Biochemist: The target is the putative RNA polymerase sigma-54 factor from Anaerofustis stercorihominis.

Target sequence: MSKISKELNISRLEVRKYIYSIKCLNPKPLINIKMSEPVYINPDILLTYENNKWNIELNDNWINNYYISDYYLKMIDTSEDENLKMYFKEKLSKCRFILNSLEQRRNTILNITKVIIRRQEKYFRGNGKIVSMTLSEVADEIDMNVSTVSRAIKNKYMSSPIGIINMRDLFSSYVSYGEDIRLTPEDVKQKIKVIIEEENKKKPYSDDEIVNKLNDENINISRRTVSKYRKELNIPTSYNRKE

Starting minibinder: SEQKELYKEILEKLIKAIKKVIKSLQKKAKKTKNKKTKRIFKKEIKELQNQKKKYKKYENEENYEEALDYFFFLLTSNKLAAKILILIFKELLQ

Here is the predicted structure of the unmutated complex.
């Protein structure tokens, strides 16, 4: 370090100063937490509706302070000392990789949020209920893996005109019944109960036969789900129900 | 590949940085007399310990890319992750 600094006519302190002109985050609010006795959730995404437009902001202003000064990069590039040049270029390249990777993930979250808002517009305006939406559907729309979307929204909260919302809660695993009818697990359990109550006790319906009867009503659930709900209703297997 | 080695290097520095932040917060929690401030530090320590467990699990599974995805997505919303990032930059620039 001392040899390199001397060959460039730059003190070691000035070299460190140039490198630190990469704006490392001065973490504005790392300990800027007020003495808050009630625990408040700081939202990760800020959604507002103004002038007939949705505005989406990430609550991450601290990230905007990272950049590499072009002036210092030019100074290093024009250095006569190839060892110093390569040393700082390699270090800066790794830092740039990290910053670029962070920006890509930031854009991924924004794109996911845009799709969510478009699909849930009536809900976020207070004019409706959550529309059925899966991680797969959102992932397909932005051409990303479901796992990426899942990780991007994990433990993230959105501040919206209708309150603070856990982003994961916007995604449903509800059983579809027609385009506009949603059945809760309790609704499906009740249907299973009725099917079993109406069965021939000498030849009870198997779980597969119950699946088929529900499919006839456009309720598409797996045999495992039927078995799970039957057990939650304390109803024995077909073998054990047979009279 | 060279990209896999870079991910591995960054993850190793990330785990090292978390340990440093945990130690720093443990010292602050022990030193402070304010009950509310002490509780905040203990919460932050527990969060970082949970994060460290996840990163170590990824490291043991050699899932370096998924570990970095988790970290980069966490950075967009987690203030403690910012302190970790600063330490990673300091170590890279040594």
């Amino acid at each position: 370090m001392s040899k390199i600094s001397k060959e460039l006519n730059i003190s070691r302190l000035e070299v460190r100063k140039y490198i630190y002109s990469i704006k490392c985050l001065n973490p504005k609010p790392l300990i800027n937490i007020k003495m808050s006795e009630p625990v408040y959730i700081n939202p990760d995404i800020l959604l507002t509706y103004e002038n007939n437009k949705w505005n989406i902001e990430l609550n991450d202003n601290w990230i905007n302070n990272y950049y590499i000064s072009d002036y210092y990069l030019k100074m290093i590039d024009t250095s006569e000392d190839e060892n110093l040049k390569m040393y700082f270029k390699e270090k800066l390249s790794k830092c740039r990789f990290i910053l670029n990777s962070l920006e890509q993930r930031r854009n991924t979250i924004l794109n996911i949020t845009k799709v969510i808002i478009r699909r849930q517009e009536k809900y976020f305006r207070g004019n409706g209920k959550i529309v059925s939406m899966t991680l797969s559907e959102v992932a397909d729309e932005i051409d990303m893996n479901v796992s990426t979307v899942s990780r991007a929204i994990k433990n993230k909260y959105m501040s919206s005109p209708i309150g603070i919302i856990n982003m994961r809660d916007l995604f449903s695993s509800y059983v579809s019944y027609g385009e506009d009818i949603r059945l809760t697990p309790e609704d499906v359990k009740q249907k299973i109960k009725v099917i079993i109550e109406e069965e021939n006790k000498k030849k009870p319906y198997s779980d597969d036969e119950i699946v088929n009867k529900l499919n006839d009503e456009n309720i598409n659930i797996s045999r495992r789900t039927v078995s799970k709900y039957r057990k939650e209703l304390n109803i024995p297997t077909s073998y054990n129900r047979k009279e | 590949s060279e990209q896999k080695e870079l991910y591995k290097e960054i993850l190793e520095k990330l785990i090292k940085a978390i340990k440093k932040v945990i130690k720093s917060l443990q010292k602050k929690a022990k030193k402070t007399k304010n009950k509310k401030t002490k509780r905040i530090f203990k919460k932050e320590i527990k969060e970082l310990q949970n994060q460290k467990k996840k990163y170590k699990k990824y490291e043991n599974e050699e899932n370096y890319e998924e570990a970095l995805d988790y970290f980069f997505f966490l950075l967009t919303s987690n203030k403690l992750a910012a302190k970790i990032l600063i330490l990673i930059f300091k170590e890279l620039l040594q």

Structural biologist: All the structures and binding changes here are computed predictions, not measurements.

Biochemist: How would you categorise the binder mutation Lys79Pro: affinity-enhancing, reducing or neutral?

Structural biologist: Neutral, by prediction. Lys79, in helix 4, only grazes target Leu30, and proline makes no lasting contact, so little seems at stake. The starting design remains the incumbent, our best so far.

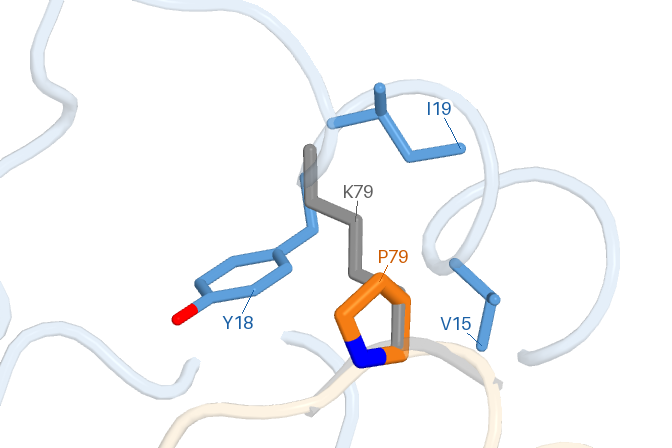
Lys79Pro near target Val15, Tyr18 and Ile19, with the old side chain overlaid in gray, the new one orange and target residues blue. Dashes in these pictures mark polar contacts in a single prediction; only those that persist from model to model count as bonds in the text.

Biochemist: How's binding affected by Thr76Asn?

Structural biologist: Very negatively, in the model. Thr76, in helix 3, rests against target Ile109; with asparagine, the binder cannot be placed reliably. Threonine's methyl group may suit that nonpolar neighbour better than an amide does.

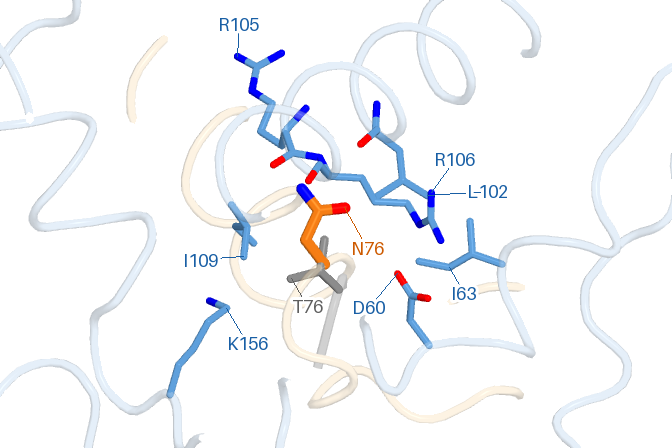
Thr76Asn on the incumbent's pose, near target Arg105, Ile109 and Lys156.

Biochemist: Would Lys43Leu be a gain or a loss?

Structural biologist: A large predicted loss, with no convincing complex. Lys43, in helix 2, has no stable contact with the target, so the contacts don't explain this.

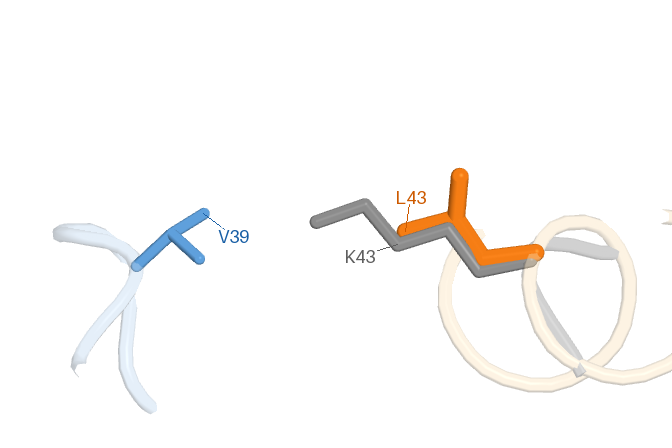
Lys43Leu on the incumbent's pose, near target Val39.

Biochemist: What happens when the binder carries Asp69Leu/Phe73Gln?

Structural biologist: Predicted binding deteriorates sharply, and no reliable arrangement emerges. In helix 3, Asp69 forms salt bridges with target Arg105 and Arg151, while Phe73 lies against those arginines and target Thr108, Ile109, Thr148 and Ala152. Charge and ring disappear together, so I can't apportion blame.

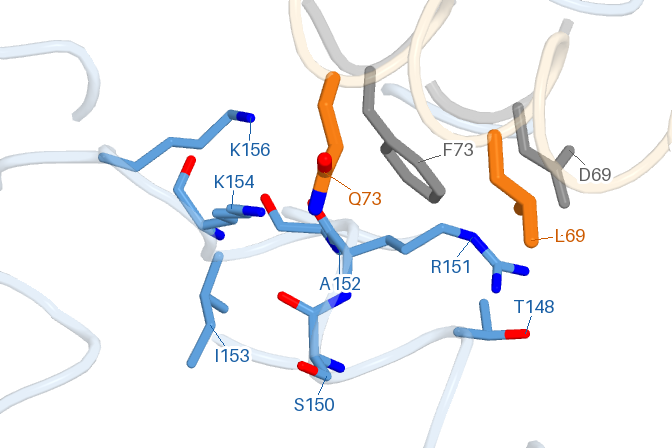
Asp69Leu/Phe73Gln on the incumbent's pose, near target Thr148, Arg151 and Ala152.

Biochemist: What would you anticipate from Phe89Tyr?

Structural biologist: A steep decline in predicted binding. Phe89, in helix 4, nestles against target Cys95, Ile98 and Leu99, whereas the tyrosine design finds no dependable fit. That greasy patch probably offers a hydroxyl no good partner.

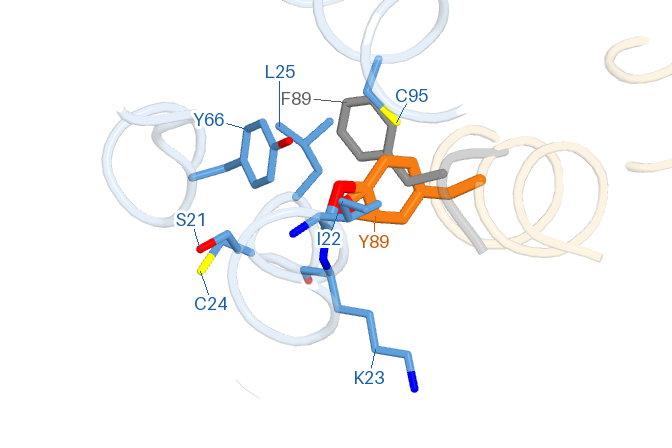
Phe89Tyr with target Leu25, Tyr66 and Cys95.

Biochemist: How would you categorise Phe72Tyr?

Structural biologist: Affinity-reducing, by prediction. This helix 3 ring still meets target Ser101 and Arg105 but trades Ile98 for Leu102. The hydroxyl may draw it away from a useful hydrophobic contact. The starting design is still the incumbent.

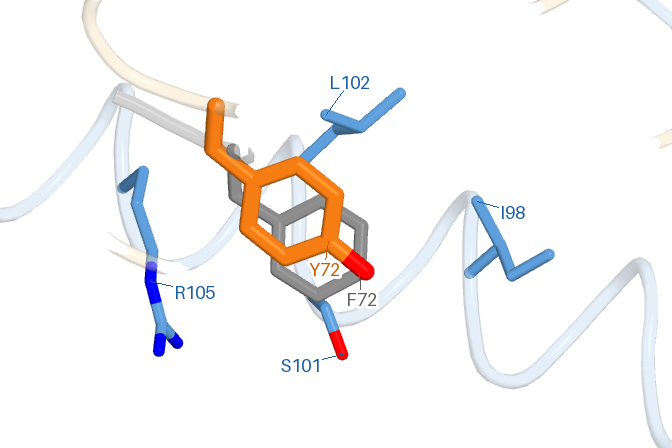
Phe72Tyr with target Ile98, Ser101, Leu102 and Arg105.

Biochemist: How's binding affected by Lys79Pro/Ala82Arg?

Structural biologist: Positively, in the model, making this the incumbent. Pro79 gives up lysine's faint touch on target Leu30. Arg82, in helix 4, meets target Trp62 as alanine did, and binder Leu85 now joins it. Lys79Pro alone changes little, which points to arginine, perhaps because its long side chain covers the ring better.

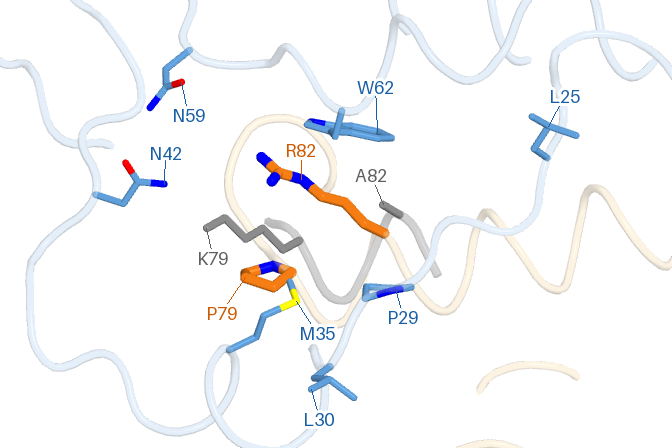
Lys79Pro/Ala82Arg with target Pro29, Leu30 and Trp62.

Biochemist: Would Phe72Tyr/Pro79Asn be a gain or a loss?

Structural biologist: A predicted loss. The binder shifts, and Tyr72 keeps target Arg105 but loses Ile98 and Ser101. Position 79 stays disengaged, while binder Arg82 gains a backbone hydrogen bond to target Tyr66. Both Tyr72 designs lose target Ile98, a plausible cause, though Asn79 could contribute.

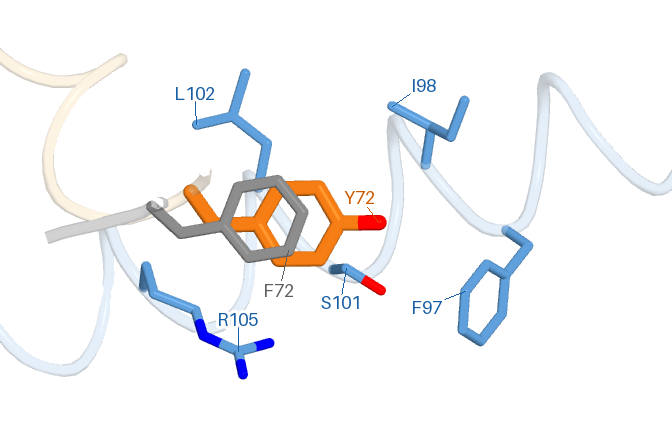
Phe72Tyr with target Phe97, Ile98, Ser101 and Arg105.

Biochemist: What happens with Ile86Asp?

Structural biologist: Predicted binding improves, and this becomes the incumbent. Ile86, in helix 4, leans on target Tyr66; aspartate hydrogen-bonds to it instead. That polar pairing apparently outweighs the lost contact between binder Leu85 and target Trp62.

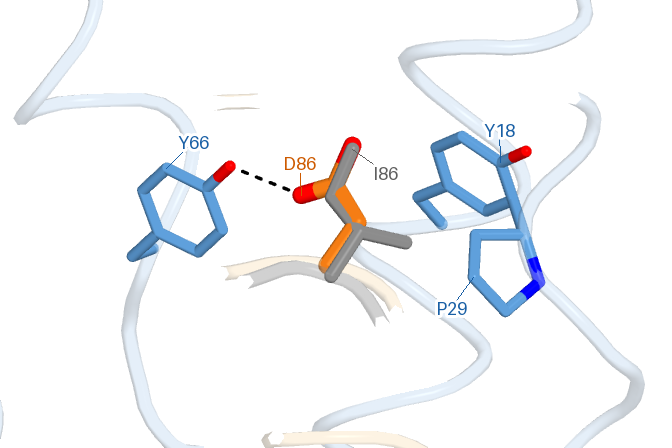
Ile86Asp with target Tyr18, Pro29 and Tyr66.

Biochemist: What would you anticipate from Asp86Asn?

Structural biologist: Essentially no predicted change, so Asp86 stays. Asparagine keeps the hydrogen bond to target Tyr66 and lies against Pro27 too, while binder Lys83 reaches target Leu30. The hydrogen bond seems to matter more than the charge.

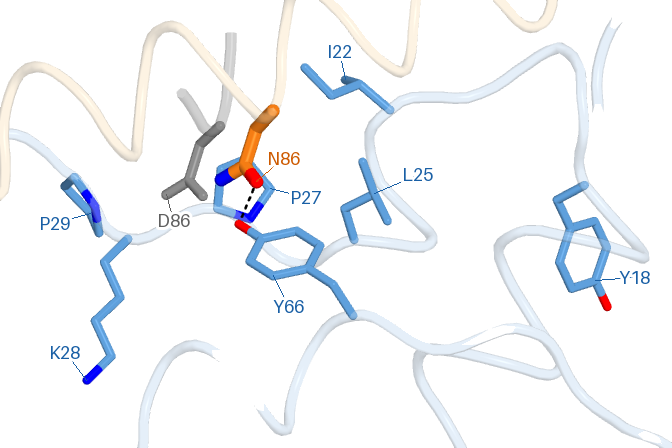
Asp86Asn with target Pro27, Pro29 and Tyr66.

Biochemist: Which category does Leu75Trp fall into?

Structural biologist: Affinity-reducing, as modelled. Leu75, in helix 3, touches target Trp62 and Leu102. Tryptophan adds target Asp60 and Ile63, but the binder moves, and its Thr76 exchanges target Ile109 and Lys156 for a hydrogen bond to Asp44. The extra bulk probably dislodges a useful neighbour.

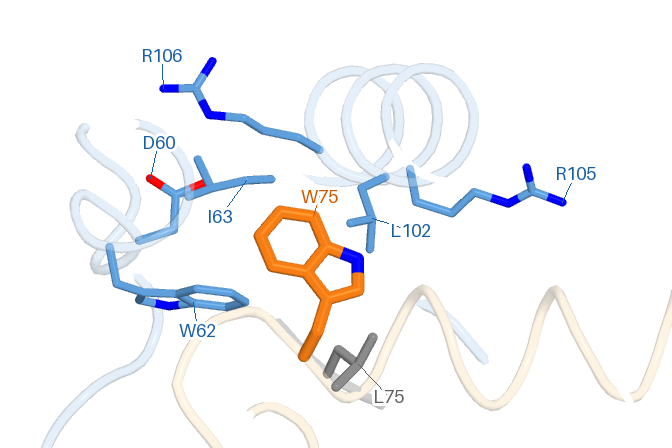
Leu75Trp with target Asp60, Trp62, Ile63 and Leu102.

Biochemist: How's binding affected by Ser77Gly/Asp86Ile?

Structural biologist: Very negatively, by prediction. Loop residue Ser77 brushes target Asp44 and Lys154 through Lys156; glycine retains only Asp44. Ile86 cannot hydrogen-bond to target Tyr66. The binder shifts, its Thr76 leaving target Ile109 and Lys156, and its Leu85 moving from target Tyr66 to Trp62. A looser loop and the missing bond could both contribute.

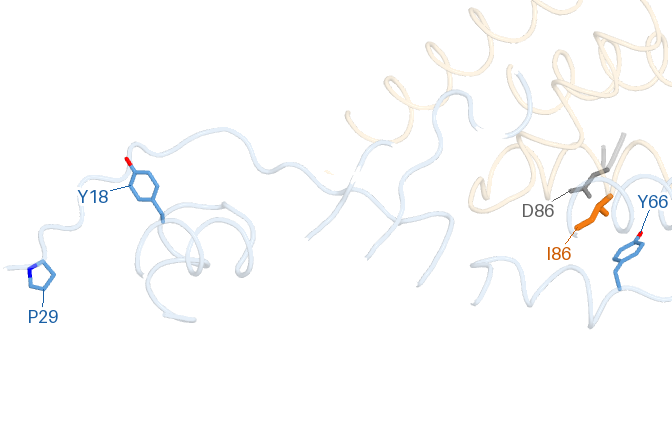
Asp86Ile with target Tyr18, Pro29 and Tyr66.

Biochemist: Is Glu44Thr/Arg82Ala a gain or a loss?

Structural biologist: A large computed loss. Position 44, in helix 2, has no persistent target contact either way. Ala82 loses target Trp62 and merely skims target Tyr72. As the binder repositions, its Phe73, Asp86 and Gln94 lose contacts with target Arg151, Tyr66 and Tyr87, respectively. That fits a role for Arg82, but Glu44Thr may share responsibility.

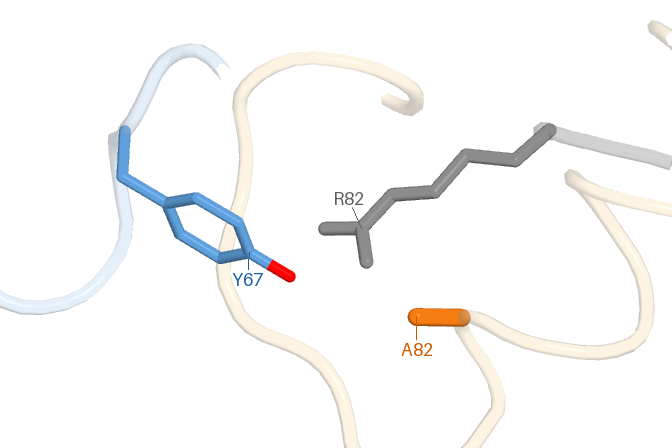
Arg82Ala near target Tyr67, with the old binder laid onto the new pose.

Biochemist: What happens when the binder carries Asp69Thr?

Structural biologist: Predicted binding deteriorates badly, leaving no trustworthy placement. Neutral threonine cannot replace the salt bridges to target Arg105 and Arg151, suggesting that negative charge matters here.

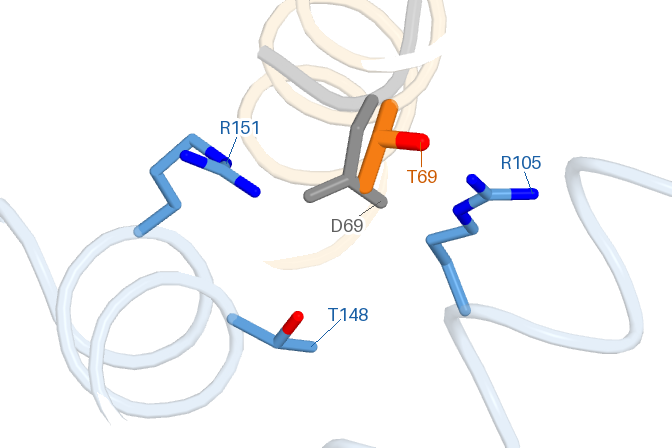
Asp69Thr on the incumbent's pose, near target Arg105, Thr148 and Arg151.

Biochemist: What would you anticipate from Phe73Trp?

Structural biologist: A predicted improvement, giving a new incumbent. Tryptophan keeps target Arg105, Thr108, Ile109, Arg151 and Ala152, but loses Thr148 and a backbone hydrogen bond to Lys156. The binder resettles: its Phe72 gains target Phe97, and its Lys54 no longer sits near target Lys154. The broader ring and reduced repulsion may both help.

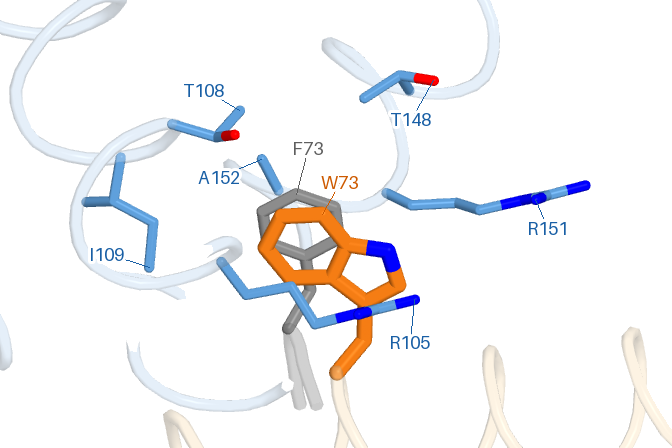
Phe73Trp with target Arg105, Thr108, Ile109, Thr148, Arg151 and Ala152.

Biochemist: How would you categorise Leu93Val?

Structural biologist: Affinity-neutral, by prediction, so leucine stays. Leu93, in helix 4, sits against target Tyr20 and Cys95; the shorter valine only skims Lys91 and Cys95. A new backbone hydrogen bond from binder Leu92 to target Lys91 may compensate.

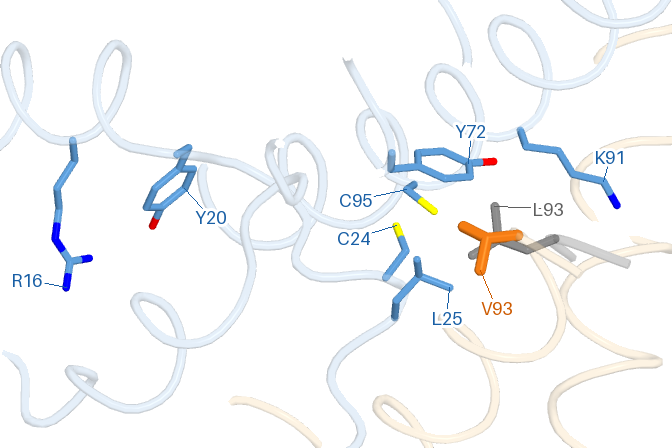
Leu93Val with target Tyr20, Lys91 and Cys95.

Biochemist: How's binding affected by Gln94Met?

Structural biologist: It isn't, really, in the model, and the incumbent stands. The binder's terminal residue keeps a backbone hydrogen bond to target Tyr87 and loses that to Lys91. Its side chain appears to matter little.

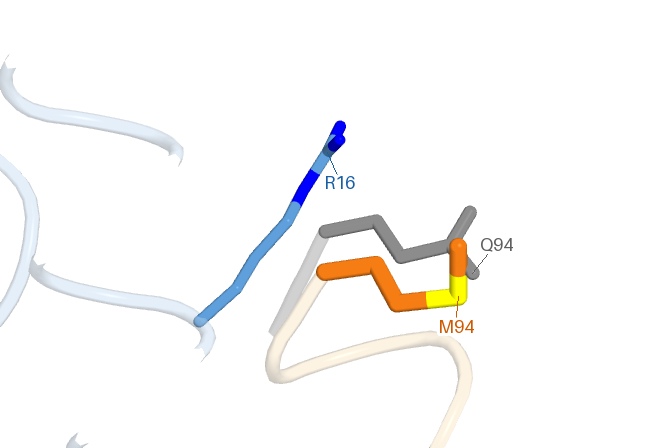
Gln94Met with target Arg16.

Biochemist: Which design comes out best overall?

Structural biologist: The one carrying Phe73Trp/Lys79Pro/Ala82Arg/Ile86Asp. It is predicted to bind far better than the start, with a confidently modelled interface.

Its sequence: SEQKELYKEILEKLIKAIKKVIKSLQKKAKKTKNKKTKRIFKKEIKELQNQKKKYKKYENEENYEEALDYFFWLLTSNPLARKILDLIFKELLQ

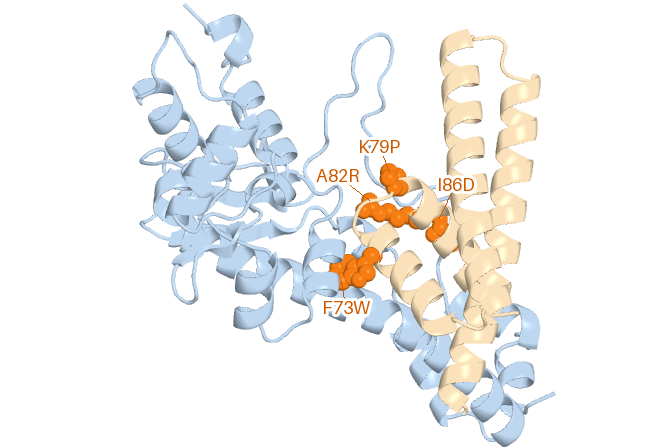
The final complex, with the target pale blue, the binder pale orange and the Phe73Trp/Lys79Pro/Ala82Arg/Ile86Asp side chains as orange spheres.

Biochemist: So what does this target want from a binder?

Structural biologist: In binder helix 3, the predictions favor a carboxylate at 69 facing target Arg105 and Arg151, a large aromatic at 73, and threonine at 76 against target Ile109. They favor phenylalanines at 72 and 89 around target Ile98, and leucine at 75 beside target Leu102.

In helix 4, they support a hydrogen-bonding aspartate or asparagine at 86 for target Tyr66, and probably arginine at 82 against target Trp62. Binder Leu6, Tyr7, Glu9 and Ile10 cover the area around target Lys94 and Phe97, though no mutation tests them.

The predictions tolerate Pro79, Val93 and Met94 in the binder, but argue against hydroxyls on the rings at 72 and 89, tryptophan at 75, asparagine at 76, removing the charge at 69 and, for unexplained reasons, leucine at 43.